The binder covered a β-sheet surface of the alanine, arginine and proline rich protein from Mycobacteriaceae. A phenylalanine and several small side chains formed a hydrophobic patch there, bordered by arginines and glutamates.

Target sequence: MAFADAALRRVLEVIDRRRPVTQLRPLITPALTDTVLGLSRVPQSAAARLRRVRLRMVDGDDGPAAEVFGTYTRGPRVRAIAARITQEGERWRIVALEIG

Starting minibinder, 79 residues: MREVMERARREVKDPGIVRMLEFIYDEAEEIAGGNLDDAENFLAVLERAAKVMGSEEVEKFVRLFLERVREMKREARHN

Predicted complex (target, then binder):
């Protein structure tokens, strides 16, 4: 749980241009880094705040994985965030990401 | 959406999936109480996420939640 919360918070902060992408890059795949940077090109009306997340452990092809579903807020609006994370050795990495 | 969650409780055997669907249901209901467009967007994103992840039972019931919200929106426009 701690990784999922910290990683998703960093994703939102990079999208908002409140955090340098270098602090996110080791936590996600290169393709997703490009996706997040693309999202950051659009100015945001309010800061995103991670709200609630729930994680479900699953069996991955190459070891432990988890499905993460949750919400974040941007001003008065509540939006979706979801991810798949996998454990690669001793560290976790986001390998799929959907943001509403 | 209550009827969809009741169906999920009857049909889904994996308690971890039921717990995740309960979470999604609770969040969707809270959002819908404020704004049906936001609830629709929330569920549409989660349906897409579940599909990409191969989470078939989550995808199935999130799709049903989404269909119910779309129906609620149509009902509201006709009143």
């Amino acid at each position: 749980m701690a990784f999922a919360d910290a990683a998703l918070r960093r994703v939102l902060e990079v999208i908002d241009r409140r955090r340098p992408v270098t602090q996110l890059r080791p936590l996600i795949t290169p393709a997703l880094t490009d996706t997040v940077l693309g999202l950051s090109r659009v100015p945001q009306s309010a800061a995103a705040r991670l709200r609630r997340v729930r994680l479900r452990m699953v069996d991955g092809d190459d070891g432990p994985a988890a499905e993460v579903f949750g919400t974040y807020t941007r001003g008065p609006r509540v939006r979706a965030i979801a991810a798949r994370i996998t454990q690669e050795g001793e560290r976790w990495r986001i390998v799929a990401l959907e943001i509403g | 959406m209550r009827e969809v969650m009741e169906r999920a409780r009857r049909e889904v055997k994996d308690p971890g999936i039921v717990r995740m669907l309960e979470f999604i249901y609770d969040e969707a209901e809270e959002i819908a109480g404020g704004n049906l467009d936001d609830a629709e967007n929330f569920l549409a994103v989660l349906e897409r996420a579940a599909k990409v992840m191969g989470s078939e039972e989550v995808e199935k019931f999130v799709r049903l939640f989404l269909e119910r919200v779309r129906e609620m929106k149509r009902e509201a426009r006709h009143n």

Binder helix 2 ran past target Arg51, Arg52, Arg54 and Arg56, while helix 3 and the following loop covered target Ala80, Ala82 and Glu98. Both helices touched target Phe69. All structures and binding effects here were predicted by computation, and none was measured. In each trial, a script edited the best binder so far, called the template.

## Trial 1

G16A+I17L+R48K+S55K reduced predicted binding. Binder Ala16 and Leu17 lay against target Arg56, and Lys48 kept the salt bridge to target Glu98. Binder Lys55 gave up serine's hydrogen bond to target Glu67, touched target Val58 and brought positive charge near target Arg84, a plausible source of the penalty.

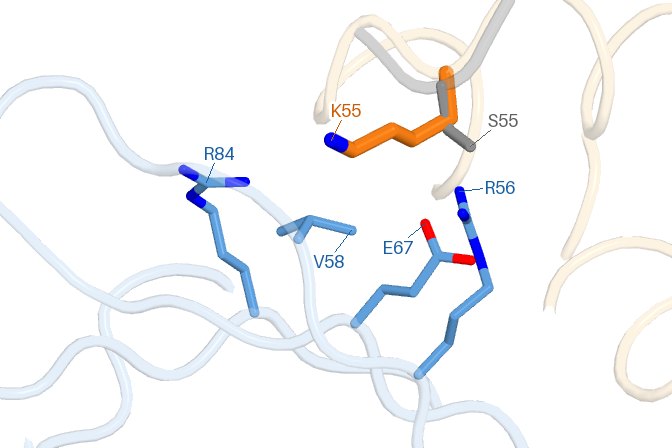
S55K near target Arg56, Val58, Glu67 and Arg84, with the old side chain gray, the new one orange and target residues blue. Here and below, any dashes link polar atoms that lie close in one sampled model; the text counts only contacts that most of the models share.

## Trial 2

With M20F+A50R+G54F+F61Y, computed binding went up, and this design became the template. Binder Phe20 traded target Arg54 for Glu67 while keeping Leu55, Arg56 and Phe69. Binder Phe54 reached target Glu67, Val68 and Ala82, where glycine had made no lasting contact. Binder Arg50 and Tyr61 stayed off the target, so the two new phenylalanines probably helped by covering more sheet, though neither was tested alone.

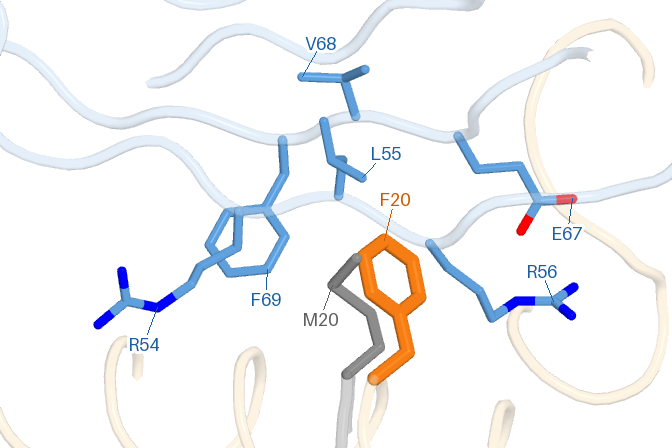
M20F beside target Arg54, Leu55, Arg56, Glu67 and Phe69.

## Trial 3

I17F+R48K+A49S was predicted to destabilize the complex strongly. The edited residues largely kept their partners, so their own contacts explained little. Elsewhere, binder Phe20 lost target Leu55 and Glu67, perhaps disturbed by the bulkier Phe17 one helical turn away.

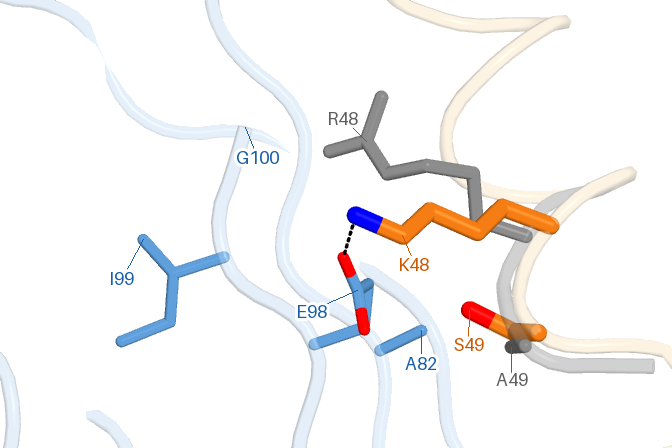
R48K+A49S near target Ala82 and Glu98.

## Trial 4

E30M+F42L+V45I+S55R made the design far less likely to bind, by the model. Binder Met30 touched target Arg51 but could not replace glutamate's salt bridges to Arg51 and Arg52. Binder Leu42 lost target Thr71, and binder Ile45 lost target Ile81. With binder Arg55 also close to target Arg56, both charge pairing and packing appeared to suffer.

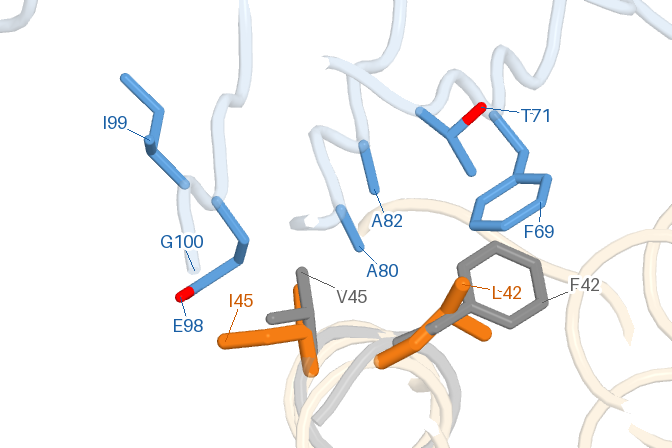
F42L+V45I among target Phe69, Thr71, Ala80 and Glu98.

## Trial 5

Computed binding went down sharply with E27Y+L46M+V58R. Binder Tyr27 preserved glutamate's packing but lost its salt bridges to target Arg51 and Arg52 and its hydrogen bond to Thr71. Binder Arg58 paired with target Glu67 at the price of approaching Arg56, while binder Met46 still touched target Phe69. Removing an acid and adding a base probably suited this arginine-rich surface poorly.

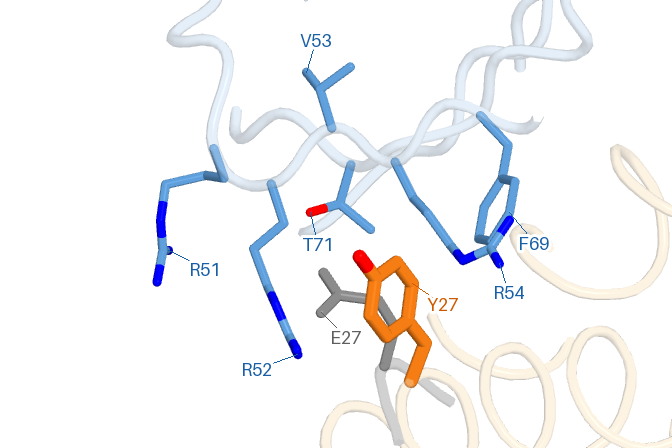
E27Y facing target Arg51, Arg52, Phe69 and Thr71.

## Trial 6

Predicted binding was reduced by F23D+I31L+N41S. Binder Asp23 still rested on target Arg54 and Phe69, and binder Leu31 on target Val78. Binder position 41 remained peripheral, and binder Val45 lost target Gly100. These small differences gave no clear explanation.

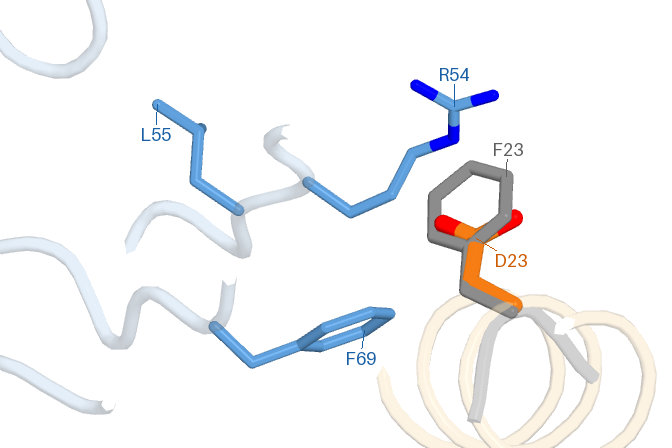
F23D alongside target Arg54, Leu55 and Phe69.

## Trial 7

F20Y+E27L+D37N+F54Y greatly reduced predicted binding. Binder Leu27 kept its packing but had no carboxylate for target Arg51, Arg52 or Thr71, a likely cost. Binder Tyr20 lost target Leu55 and Glu67. Binder Tyr54 exchanged its earlier packing for contact with target Arg84 and a backbone hydrogen bond to Glu67, so several sites changed at once.

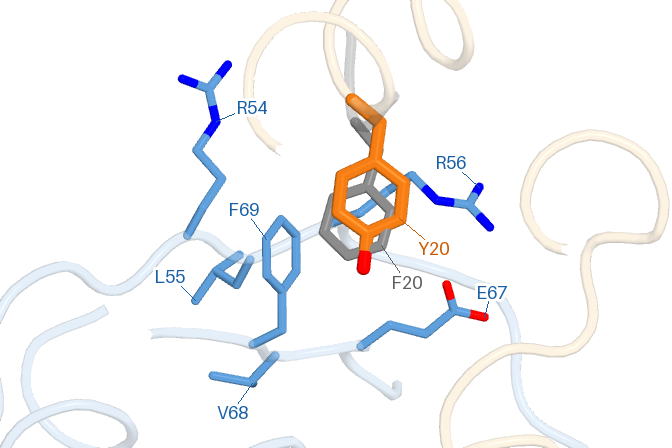
F20Y against target Leu55, Arg56, Glu67 and Phe69.

## Trial 8

After E27L+E30A+D37L+V45A, the design was much less likely to bind, by the model. The binder could not be placed reliably, leaving its new contacts unknown. The edits removed both glutamates that had paired with target Arg51 and Arg52 and shortened a side chain over target Ala80, which may have weakened the hold of both helices.

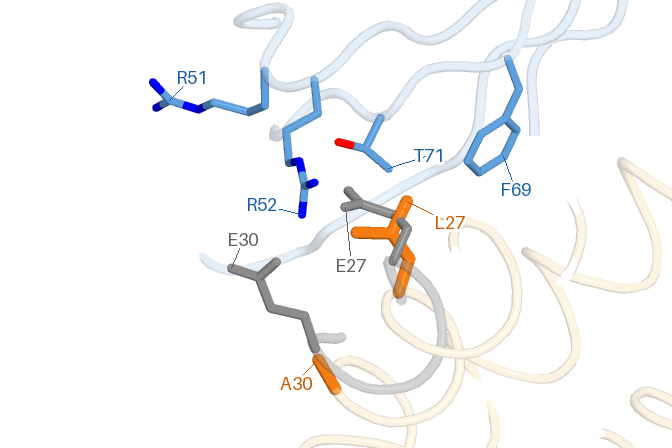
E27L+E30A with target Arg51, Arg52, Phe69 and Thr71.

## Trial 9

F20L+D38Y+V45P+R48Q sent computed binding far down. The binder shifted, and its Leu20 retained only target Phe69. Binder Tyr38 lost aspartate's salt bridge to target Arg77 and hydrogen bond to the Val78 backbone, while binder Gln48 let go of target Glu98. Binder Pro45 reached only target Gly100 and, lacking a backbone amide hydrogen, may have distorted helix 3.

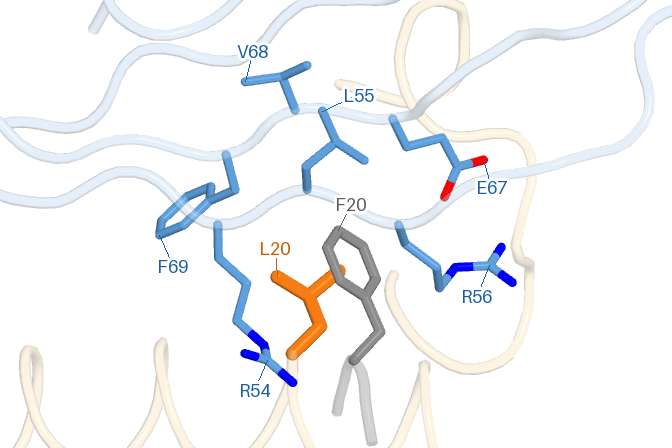
F20L near target Leu55, Arg56, Glu67 and Phe69.

## Trial 10

F23D+V45L+E56P improved predicted binding and was carried forward as the template. The longer binder Leu45 kept target Ala80, Ile81 and Glu98, adding Ala82 and Ile99 in place of Gly100. Binder Val52 took over from Met53 on target Ala82 and Ala83. Binder Asp23 kept the same partners, and Pro56 stayed off the interface. Leucine's reach was a plausible contributor, but no edit was isolated.

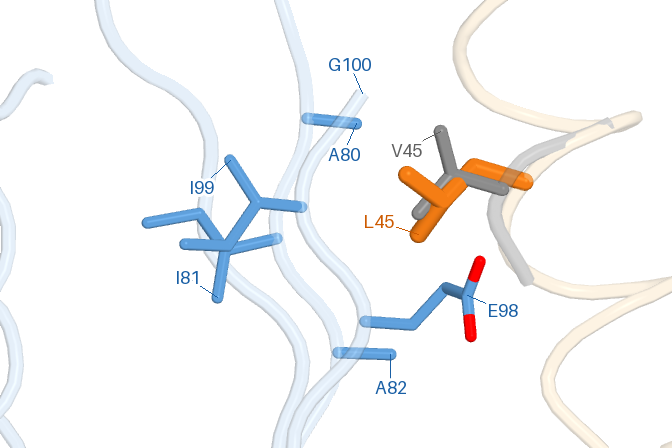
V45L over target Ala80, Ile81, Ala82, Glu98 and Ile99.

## Trial 11

D14W+R19F+D37M+K51Y was predicted to destabilize the complex. None of the new aromatic rings found a steady partner, and binder Met37 only grazed target Arg77, as aspartate had. The effect may have been indirect, since binder Met53 replaced Val52 on target Ala82 and Ala83.

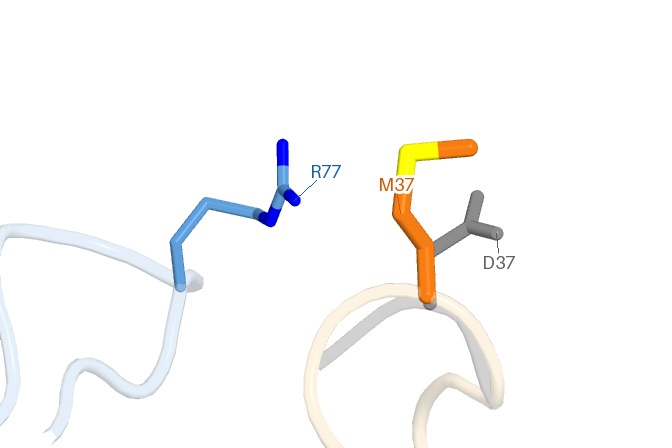
D37M beside target Arg77.

## Trial 12

With F20M+D23F+F54G+Y61F, predicted binding was greatly reduced. All four edits restored starting residues. Binder Met20 traded target Glu67 for Arg54, and binder Gly54 made a backbone hydrogen bond to target Glu67 but lost the ring's packing on Glu67, Val68 and Ala82. Binder Phe23 touched more of the sheet, apparently without compensating. This fitted a role for rings at binder positions 20 and 54.

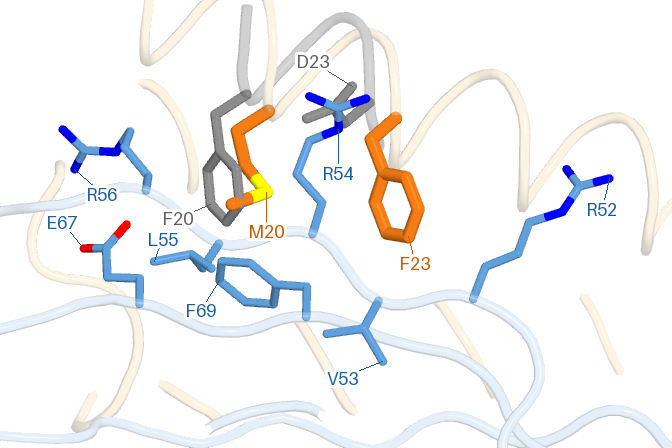
F20M+D23F along target Arg52, Arg54, Arg56, Glu67 and Phe69.

## Trial 13

I24Q+L45M+K51I left the design far less likely to bind, by the model. Binder Gln24 lost isoleucine's contact with target Phe69, and binder Met45 lost target Ile81 and Ile99. The binder moved, bringing its Ile51 onto target Glu67 and Phe69. A polar amide may have been a poor match for the hydrophobic center of the site.

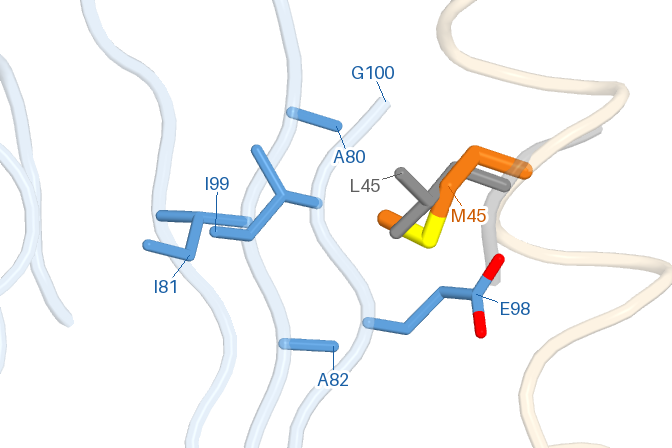
L45M above target Ala80, Ile81, Ala82, Glu98 and Ile99.

## Trial 14

Computed binding went down steeply after I17F+E30H+L46A+R48Y. Binder His30 lost the salt bridges to target Arg51 and Arg52, and binder Tyr48 replaced the one to target Glu98 with packing. Binder Ala46 still reached target Phe69. As in the earlier trial containing I17F, binder Phe20 lost target Leu55 and Glu67, again suggesting crowding.

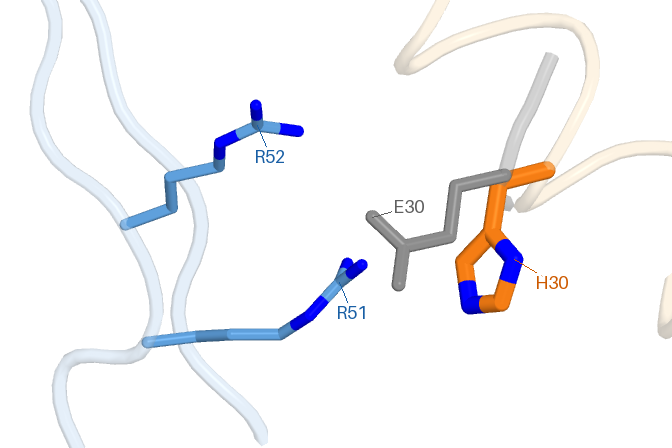
E30H opposite target Arg51 and Arg52.

## Trial 15

F20L+E30K+D37Y+S55I was predicted to destabilize the complex substantially. Binder Lys30 put a positive charge beside target Arg51 and Arg52, probably turning attraction into repulsion, and binder Glu27 lost its bridge to Arg52 as well. Binder Leu20 again reached only target Phe69, while binder Ile55 touched target Arg56 without serine's hydrogen bonds.

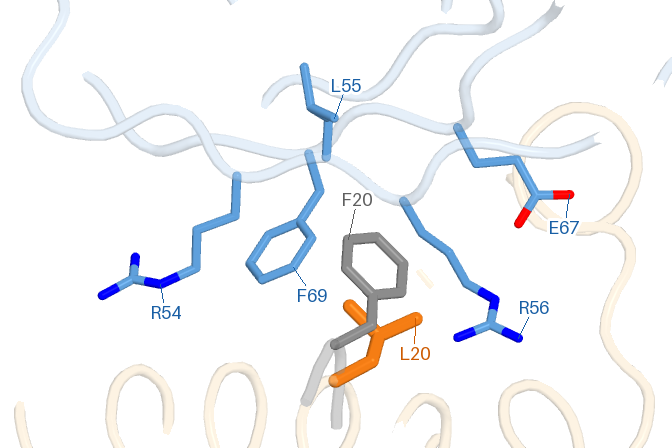
F20L among target Arg54, Leu55, Arg56, Glu67 and Phe69.

## Trial 16

I31Q+K51N+F54R reduced predicted binding. Binder Gln31 kept target Val78, and binder Asn51 remained marginal. Binder Arg54 made a backbone hydrogen bond to target Glu67, but it left the patch the ring had covered and lay against target Arg84. Lost packing and neighboring positive charges were both plausible costs.

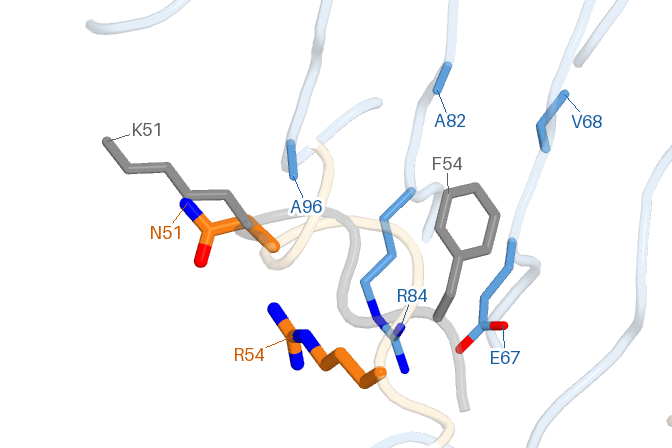
K51N+F54R near target Glu67, Val68, Ala82, Arg84 and Ala96.

## Trial 17

I17E+A49S+M53Q+F54Y was predicted to stabilize the complex and became the template. Binder Tyr54 kept the ring's packing and added a hydrogen bond to the backbone of target Val68. Binder Glu17 lay against target Arg56, which gained a salt bridge from binder Asp14. Binder Ser49 stayed on target Glu98, although binder Arg48 lost its bridge there, and binder Gln53 only brushed target Arg84.

The new polar contacts may have outweighed these losses. F54Y and A49S had each appeared in an unfavorable combination, so neither guaranteed a gain.

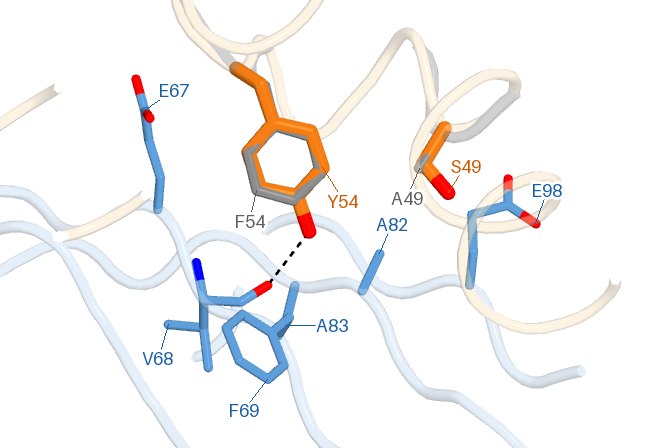
A49S+F54Y beside target Glu67, Val68, Ala82 and Glu98.

## Trial 18

With E17S+L46A+S49G+Q53N, computed binding went far down. Binder Ser17 lost target Arg56, binder Ala46 lost target Phe69 and Ala82, and binder Gly49 lost target Glu98. Binder Asn53 settled against target Arg84, but the shorter side chains probably left the interface underfilled.

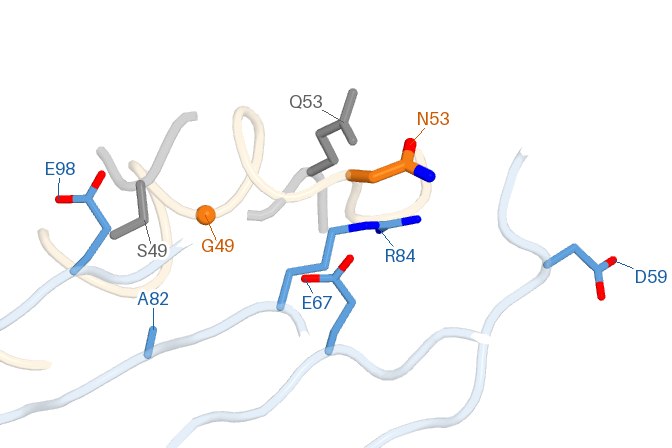
S49G+Q53N near target Glu67, Ala82, Arg84 and Glu98.

## The resulting design

The template from trial 17 was the best overall, with a confidently modelled interface and predicted binding greatly improved over the start. It carried I17E+M20F+F23D+V45L+A49S+A50R+M53Q+G54Y+E56P+F61Y, accumulated in trials 2, 10 and 17.

Final sequence: MREVMERARREVKDPGEVRFLEDIYDEAEEIAGGNLDDAENFLALLERSRKVQYSPEVEKYVRLFLERVREMKREARHN

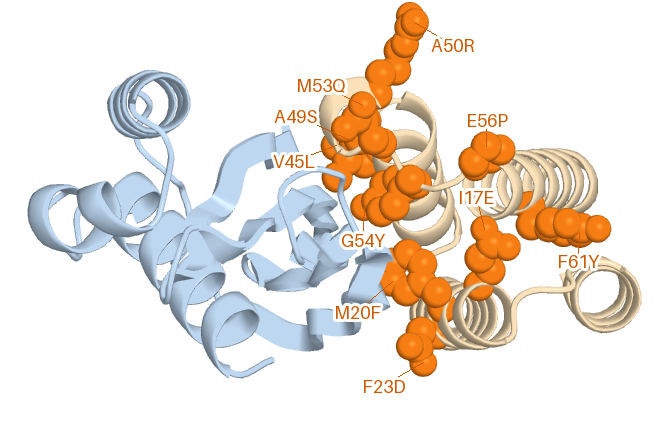
The whole final complex, with the target pale blue, the binder pale orange and side chains that differ from the start as orange spheres.

## What the predictions favored

Because edits always came in groups, these preferences were inferred from patterns across trials. At the center, the predictions favored hydrophobic cover for target Phe69, Ala80 and Ala82, supplied by binder Phe20, Ile24, Phe42, Leu45 and Leu46. An aromatic ring at binder position 54 extended that cover to target Glu67 and Val68, with tyrosine able to add a hydrogen bond to the backbone.

Around the edge, they favored acids facing the arginines: binder Glu27 and Glu30 for target Arg51 and Arg52, binder Asp38 for target Arg77, and binder Asp14 and Glu17 near target Arg56. Binder Ser55 provided a small hydrogen-bonding residue between target Arg56 and Glu67.

The binder changes to avoid, by these predictions, were removing the acid at 27 or 30, placing positive charge at 30, 54, 55 or 58, and putting phenylalanine at 17 or proline at 45. Replacing Phe20, making position 24 polar or trimming Leu46 to alanine also accompanied large losses in predicted binding.